Biochemist: Which surface of the target does this minibinder cover? The target is an HhH-GPD family protein from Methanomicrobiales, possibly one domain of it.

Target sequence: MDSENPPEIILKRIISCLQDIYGDAGWWPGDADQVMIGAILTQQTRWENVEKALSNLESVGIKTLDDVLAADDEIVMENIRCTGYYRMKTGRLKELSSFVAGKGGVDALYDVPVDELRRDLLGVKGVGAETADSILCYALNMPSYVIDSYTERISGCAGITAKKDRLKDLFEKILPCSVEKYQTCHGWFVEYAKEFCIKKRCDECRIKNLN

Starting binder: MSLEEKLEKLREKYERQAENAMRHLAKVFLRKMEKVLEKADKMTPEEFEEKVKRLVRQHTRLIKNYRNFKRRRYGEDVEELVEEYAEEEEEEEE

Predicted complex (target, then binder):
């Protein structure tokens, strides 16, 4: 007798649990350029520092990817320093900005099929799967589920061993193909991690025993 | 595929990107200029002149920075492609 549940069943239980806790979160609208800049800046950085960096950049007239291309590297570095790795991130921002300009601008990205655009984004230096999917899902409103380290940790605590793109495939198999649902569910995992995992409240965890 | 064919495809990719970028950057310039013109009645002649000059300088820099960045990346991609081709030839000979 197999006493282990399939990962699909476990994931459905996690999602149901989180929906009971948080309810519908709604869509997170945002300016596409700002979300793309933020997706690079948030690498190994807390979102609060990303918001500060975005504000700093705006204060010197850097709001769009084209503004990033026009700016001196030193100006960009000074205004994103609070996010750490600012020399590397400046280069990555310029790589992304150059890529988007070469596609014909942000508006032209919406005409690219999501699988093709994802492949193209993954080819940009400094853009990995998490960053690519964040851009697709949050900046461009394209259905591509975001897997971050806390999503992997929470899933793992419940017995799901899949990681990275295999875990992404599992979420996309279970969830309706909807940007709103992807954003809502990802947001539940982020909020759960902030409330329980970061605070080391594992003895109160509702997720670890759902298998 | 021969090295020459691979290099030609890479060149065509970069030419296509340059065409897309130039059309995009022209639209960006026009949108920004339209906004300056919409506010012209709210500026002194000196303020208007300075805004137009600043916009032209910024856009000139944008185009230059894009072209310089892409030229460097094209050179790096060519070097990478040649290196990968040489490695594939060595593996096939074994």

Structural biologist: Two binder helices cover a patch formed by two target helices, around Asp66 to Ala70 and Lys94 to Lys103, and their neighbouring loops. All structures and binding effects here are predicted by a model, and none is an experimental result.

Biochemist: What happens with N20S and R61P together in the binder?

Structural biologist: Asn20 hydrogen-bonds to the backbone of target Gly102 and touches Lys103. Arg61 bonds to the backbone of target Ala70 and forms a salt bridge with Asp72. This design is far less likely to bind, by the model, and has no reliable placement. Proline may disrupt the second helix, but the two effects cannot be separated.

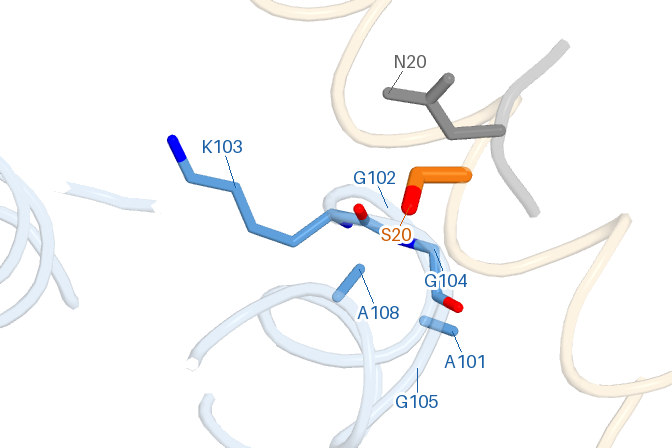
N20S overlaid on the earlier pose near target Gly102 and Lys103, with the old side chain gray, the new one orange and target residues blue. Throughout, dashed lines are the polar contacts of just the one model drawn; some don't hold up in repeat predictions, and the text doesn't count them.

Biochemist: What about L62A?

Structural biologist: Leu62, in the second helix, rests against target Asp66, Leu69 and Ala70. The model finds the alanine design more likely to bind, so it becomes the current lead. Ala62 touches only target Ala70, while binder Leu25 reaches target Leu69 and binder Arg61 settles against target Ala70. Binder Asn65 loses its bond to target Ala70, and binder Phe69 leaves target Lys94. A smaller side chain may let the helices seat better.

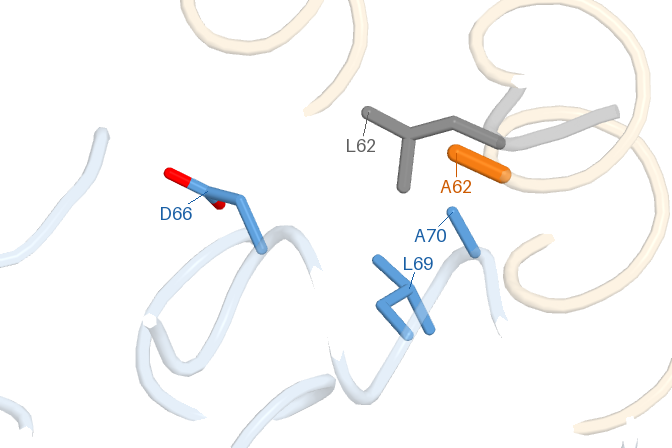
L62A beside target Asp66, Leu69 and Ala70.

Biochemist: How does Q17N fare on that lead?

Structural biologist: Gln17, in the first helix, just grazes target Gly102. Shortening it makes binding far less likely in the model. Asn17 instead brushes target Ala70, across the patch. Binder Arg61 loses its backbone bond there, and binder Phe69 leaves target Ser98. This suggests a shifted pose, though the faint original contact hardly explains it.

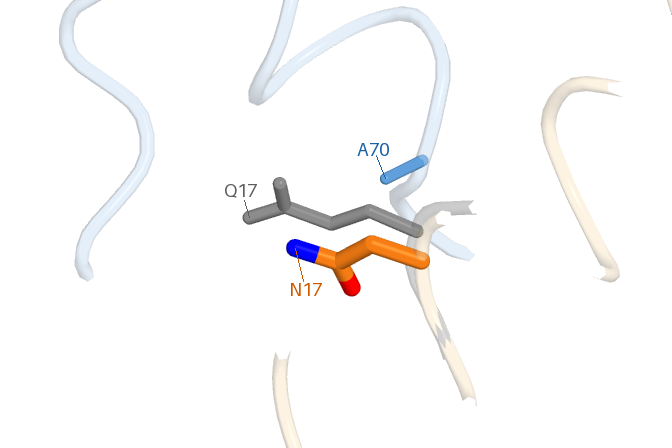
Q17N near target Ala70, with the old binder overlaid on the new pose.

Biochemist: And A21W, a turn further along?

Structural biologist: Ala21 sits against target Ala101, with a hydrogen bond between their backbones. With tryptophan, the design is predicted to be far less likely to bind. Trp21 keeps the contact without the bond, and despite some gains elsewhere, binder Leu25 and Tyr66 both lose target Leu69. The bulky ring probably prevents a close approach.

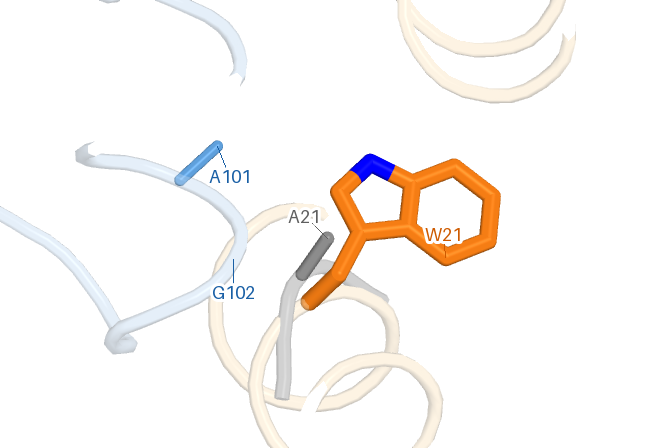
A21W beside target Ala101 and Gly102.

Biochemist: What does Y66F do?

Structural biologist: Binder Tyr66 lies against target Leu69, Ser98, Ala101 and Gly102. By the model, binding is about as likely without its hydroxyl, and the lead stays. Phe66 keeps these contacts except target Leu69, which binder Ala62 picks up. The hydroxyl seems dispensable.

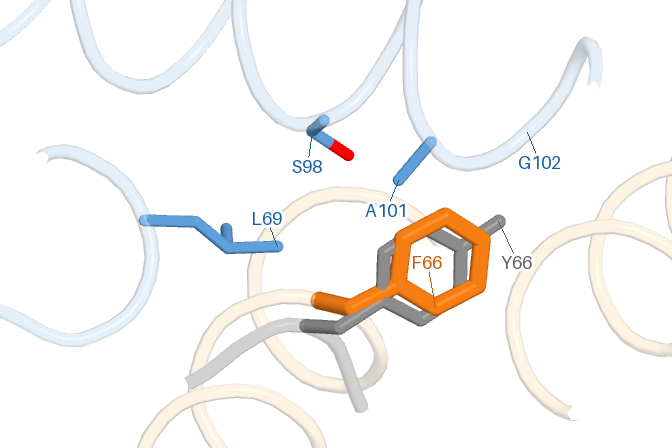
Y66F among target Leu69, Ser98, Ala101 and Gly102.

Biochemist: What about F69T?

Structural biologist: Binder Phe69 leans on target Glu95 and Ser98. The threonine design is far less likely to bind, according to the model, which cannot place it with confidence. A short, polar side chain may cover too little of this target helix.

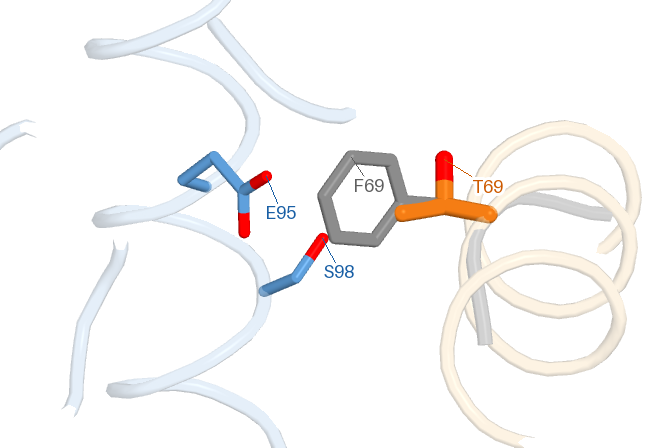
F69T overlaid on the earlier pose near target Glu95 and Ser98.

Biochemist: How do L25T and Y66W fare together?

Structural biologist: Binder Leu25 and Tyr66 share target Leu69, and the tyrosine also covers target Ser98, Ala101 and Gly102. Binding becomes far less likely in the prediction. Thr25 has no lasting contact, and Trp66 keeps only target Ser98, adding a bond to its backbone. A new salt bridge joins binder Arg72 to target Glu95. Lost nonpolar packing is a plausible cause, but either substitution could be responsible.

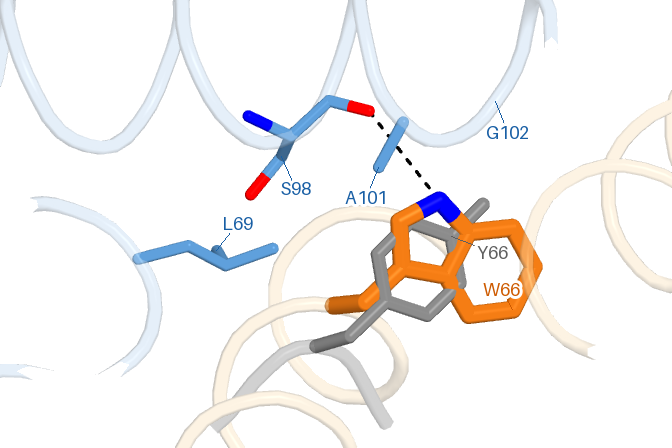
Y66W with target Leu69, Ser98, Ala101 and Gly102.

Biochemist: And R61N with Y66F?

Structural biologist: Arg61 bonds to the backbone of target Ala70, touches it and Ala71, and pairs with Asp72. Binder Tyr66 covers target Leu69, Ser98, Ala101 and Gly102. The model rates this design more likely to bind, and both substitutions join L62A in the current lead. Asn61 simply rests on target Ala70, while Phe66 keeps the tyrosine's contacts. Since Y66F alone changes little, R61N appears to supply the gain, at least alongside Phe66. Why giving up a salt bridge helps is unclear from the contacts.

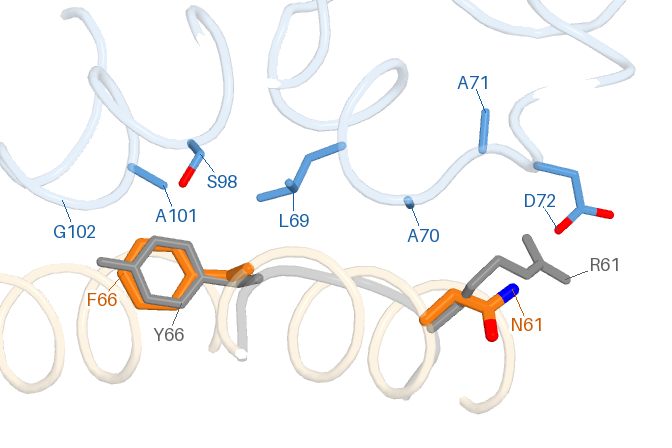
R61N and Y66F with target Leu69, Ala70, Asp72, Ser98 and Ala101.

Biochemist: What does the charge reversal E8R do?

Structural biologist: Glu8, early in the first helix, has no stable contact with the target. The predicted likelihood of binding is about the same, so the lead stands. Arg8 finds no partner either, presumably because it is too far away.

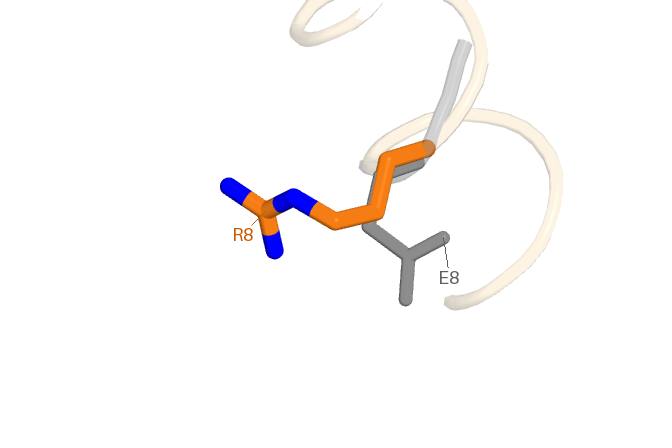
E8R, with no target residue close enough to draw.

Biochemist: What about F66L with E76S?

Structural biologist: Binder Phe66 covers target Leu69, Ser98, Ala101 and Gly102, and binder Glu76 forms a salt bridge with target Lys125. This pair leaves the design far less likely to bind, by the model. No dependable pose emerges, so the cause could be poorer packing by leucine, the missing charge, or both.

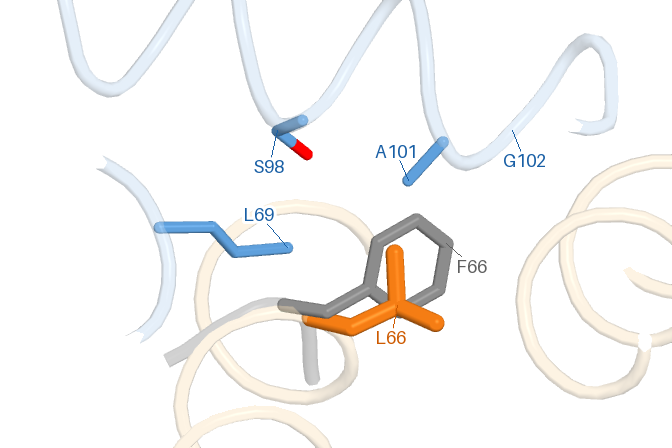
F66L overlaid on the earlier pose near target Leu69, Ser98 and Ala101.

Biochemist: And E76W by itself?

Structural biologist: That also replaces the glutamate paired with target Lys125. The model considers binding about equally likely, and the lead is unchanged. Trp76 only skims the lysine. The salt bridge therefore seems to matter little, which casts suspicion on F66L in the previous design without isolating it.

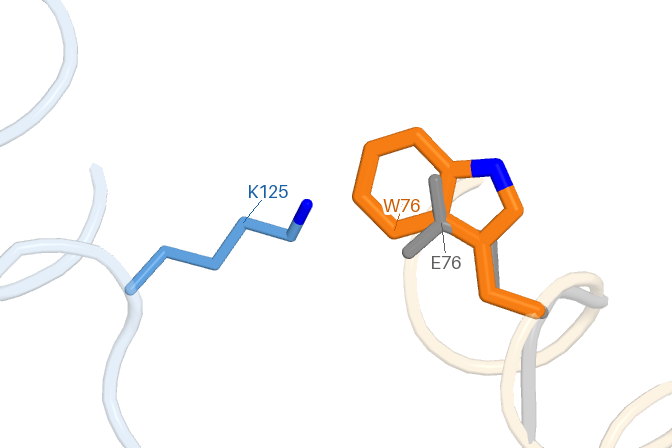
E76W beside target Lys125.

Biochemist: How does F69I fare?

Structural biologist: In the current lead, binder Phe69 touches target Lys94 and Glu95. Isoleucine makes the design more likely to bind, by the model, and is carried forward. Ile69 lies against target Lys94 and Ser98, and binder Arg73 gains a salt bridge with target Glu95. Isoleucine branches like threonine but is larger and nonpolar, so it may cover this surface while fitting more neatly than a ring.

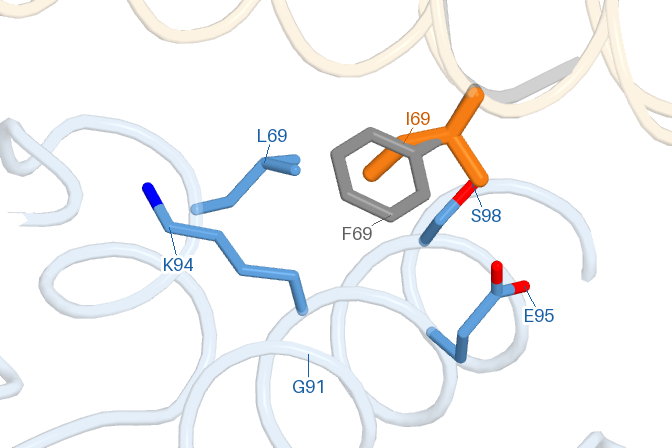
F69I with target Lys94, Glu95 and Ser98.

Biochemist: What happens with E8R and K70Q together?

Structural biologist: Glu8 is away from the interface, and binder Lys70 touches target Ser98. Binding is predicted to be about as likely as before, and neither substitution is kept. Neither new residue holds a contact, and binder Arg73 loses target Glu95 but also escapes the like charge of target Lys125. Those changes may be minor or may offset each other.

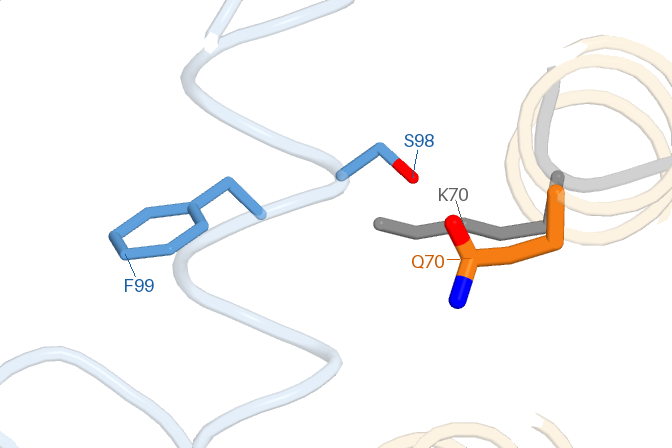
K70Q near target Ser98 and Phe99.

Biochemist: What about N20A?

Structural biologist: Asn20 bonds to the backbone of target Gly102 and lies against it and Lys103. The model sees little difference in how likely binding is, so the lead keeps asparagine. Ala20 only brushes target Ala101 through Gly104. The hydrogen bond looks optional, which fits with proline being the trouble in the first design, though serine is never tested alone.

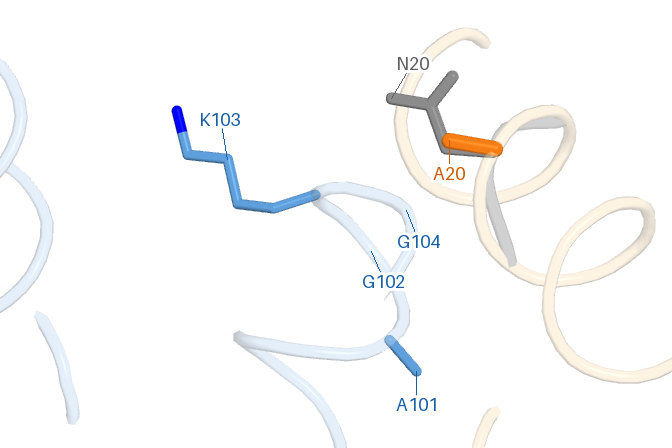
N20A beside target Ala101, Gly102, Lys103 and Gly104.

Biochemist: And N61Y?

Structural biologist: Asn61 rests on target Ala70. With tyrosine the design is about as likely to bind, by the model, and the lead holds. Tyr61 touches the same alanine, suggesting that this position has room for a ring but gains nothing from it.

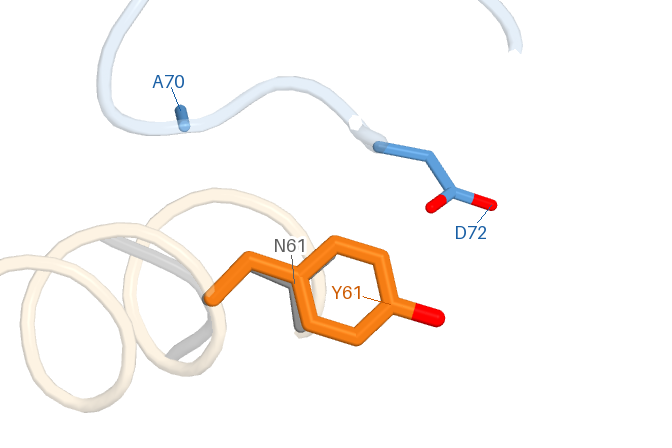
N61Y near target Ala70 and Asp72.

Biochemist: How do F66Q and E76Y fare together?

Structural biologist: In this lead, binder Phe66 covers target Ser98, Ala101 and Gly102, while binder Glu76 has no steady partner. The modelled likelihood of binding hardly moves, and the lead stays. Gln66 touches target Leu69 and Ser98, bonding to the serine's side chain and backbone, and Tyr76 stays unengaged. Hydrogen bonds may compensate for the lost ring, something leucine's side chain cannot offer.

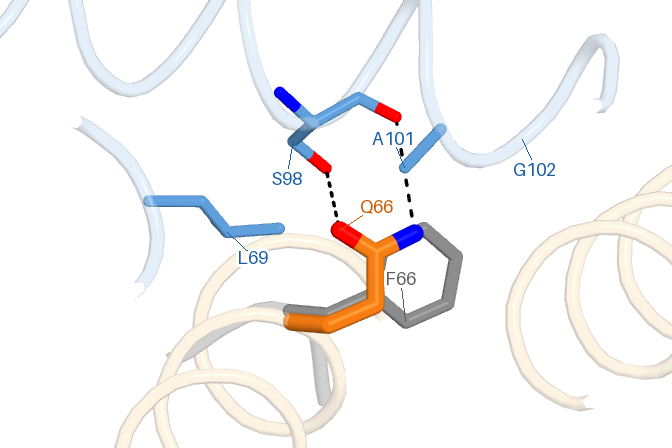
F66Q among target Leu69, Ser98, Ala101 and Gly102.

Biochemist: What does L25D do?

Structural biologist: Binder Leu25 makes a nonpolar contact with target Leu69. Aspartate there is far less likely to support binding, by the model, and gives no trustworthy pose. Burying a charge against leucine, near the negative target Asp66, is probably costly.

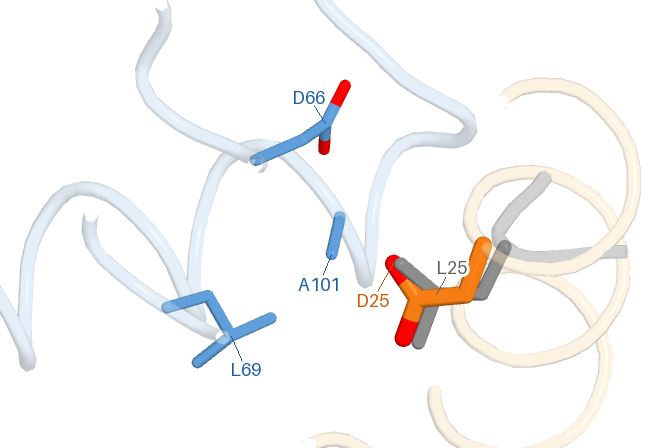
L25D overlaid on the earlier pose near target Asp66, Leu69 and Ala101.

Biochemist: What about N65Q with F66Y?

Structural biologist: Asn65 hydrogen-bonds to the backbone of target Leu69, and binder Phe66 covers target Ser98, Ala101 and Gly102. The model judges this design far less likely to bind and cannot settle its position. Tyrosine and phenylalanine behave alike in an earlier lead, so the longer Gln65 may misplace its amide, but that substitution is not isolated.

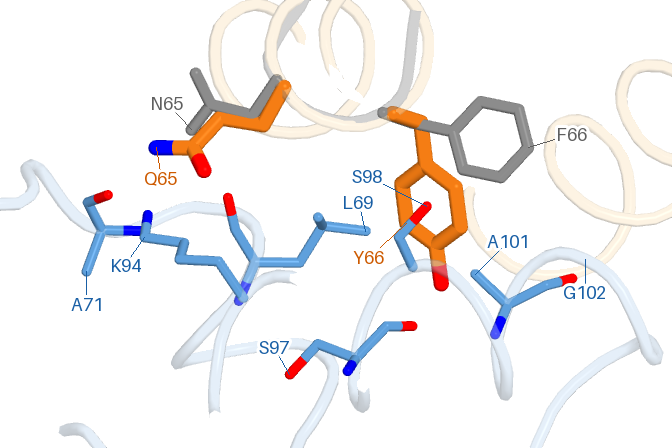
N65Q and F66Y overlaid on the earlier pose near target Leu69, Ser98 and Ala101.

Biochemist: Which design is best overall?

Structural biologist: The one carrying R61N, L62A, Y66F and F69I. By the model it is far more likely to bind than the starting binder, and its interface is predicted with confidence.

Its sequence: MSLEEKLEKLREKYERQAENAMRHLAKVFLRKMEKVLEKADKMTPEEFEEKVKRLVRQHTNAIKNFRNIKRRRYGEDVEELVEEYAEEEEEEEE

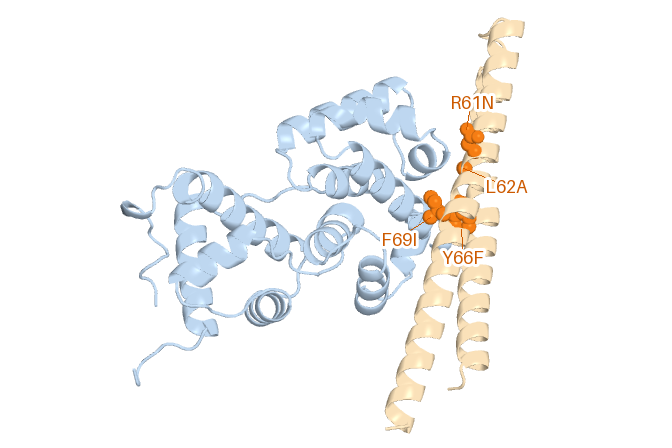
The final complex, with the target pale blue, the binder pale orange and side chains that differ from the start as orange spheres.

Biochemist: So what does this target want from a binder?

Structural biologist: The predictions favor small residues at close approaches: binder Ala21 against target Ala101, and binder Ala62 against target Leu69 and Ala70. Around them they favor nonpolar cover, with binder Leu25 on target Leu69 and binder Ile69 on target Lys94 and Ser98. Binder position 66 suits phenylalanine, although tyrosine or a hydrogen-bonding glutamine can serve in some backgrounds. Binder Asn65 seems worth keeping for its backbone bond, as does Gln17, for less evident reasons.

Binder His24 and Lys32 engage target Asp66 and Asp67, and binder Arg72 and Arg73 pair with target Glu95, but no substitution tests them. Binder position 61 takes asparagine or tyrosine, and positions 8, 20, 70 and 76 tolerate some change. The predictions argue against bulk at binder positions 21 and 62, a negative charge at 25 and a short polar residue at 69. Less certainly, because they come only in pairs, they disfavor threonine at 25, proline at 61, glutamine at 65, and leucine or tryptophan at 66.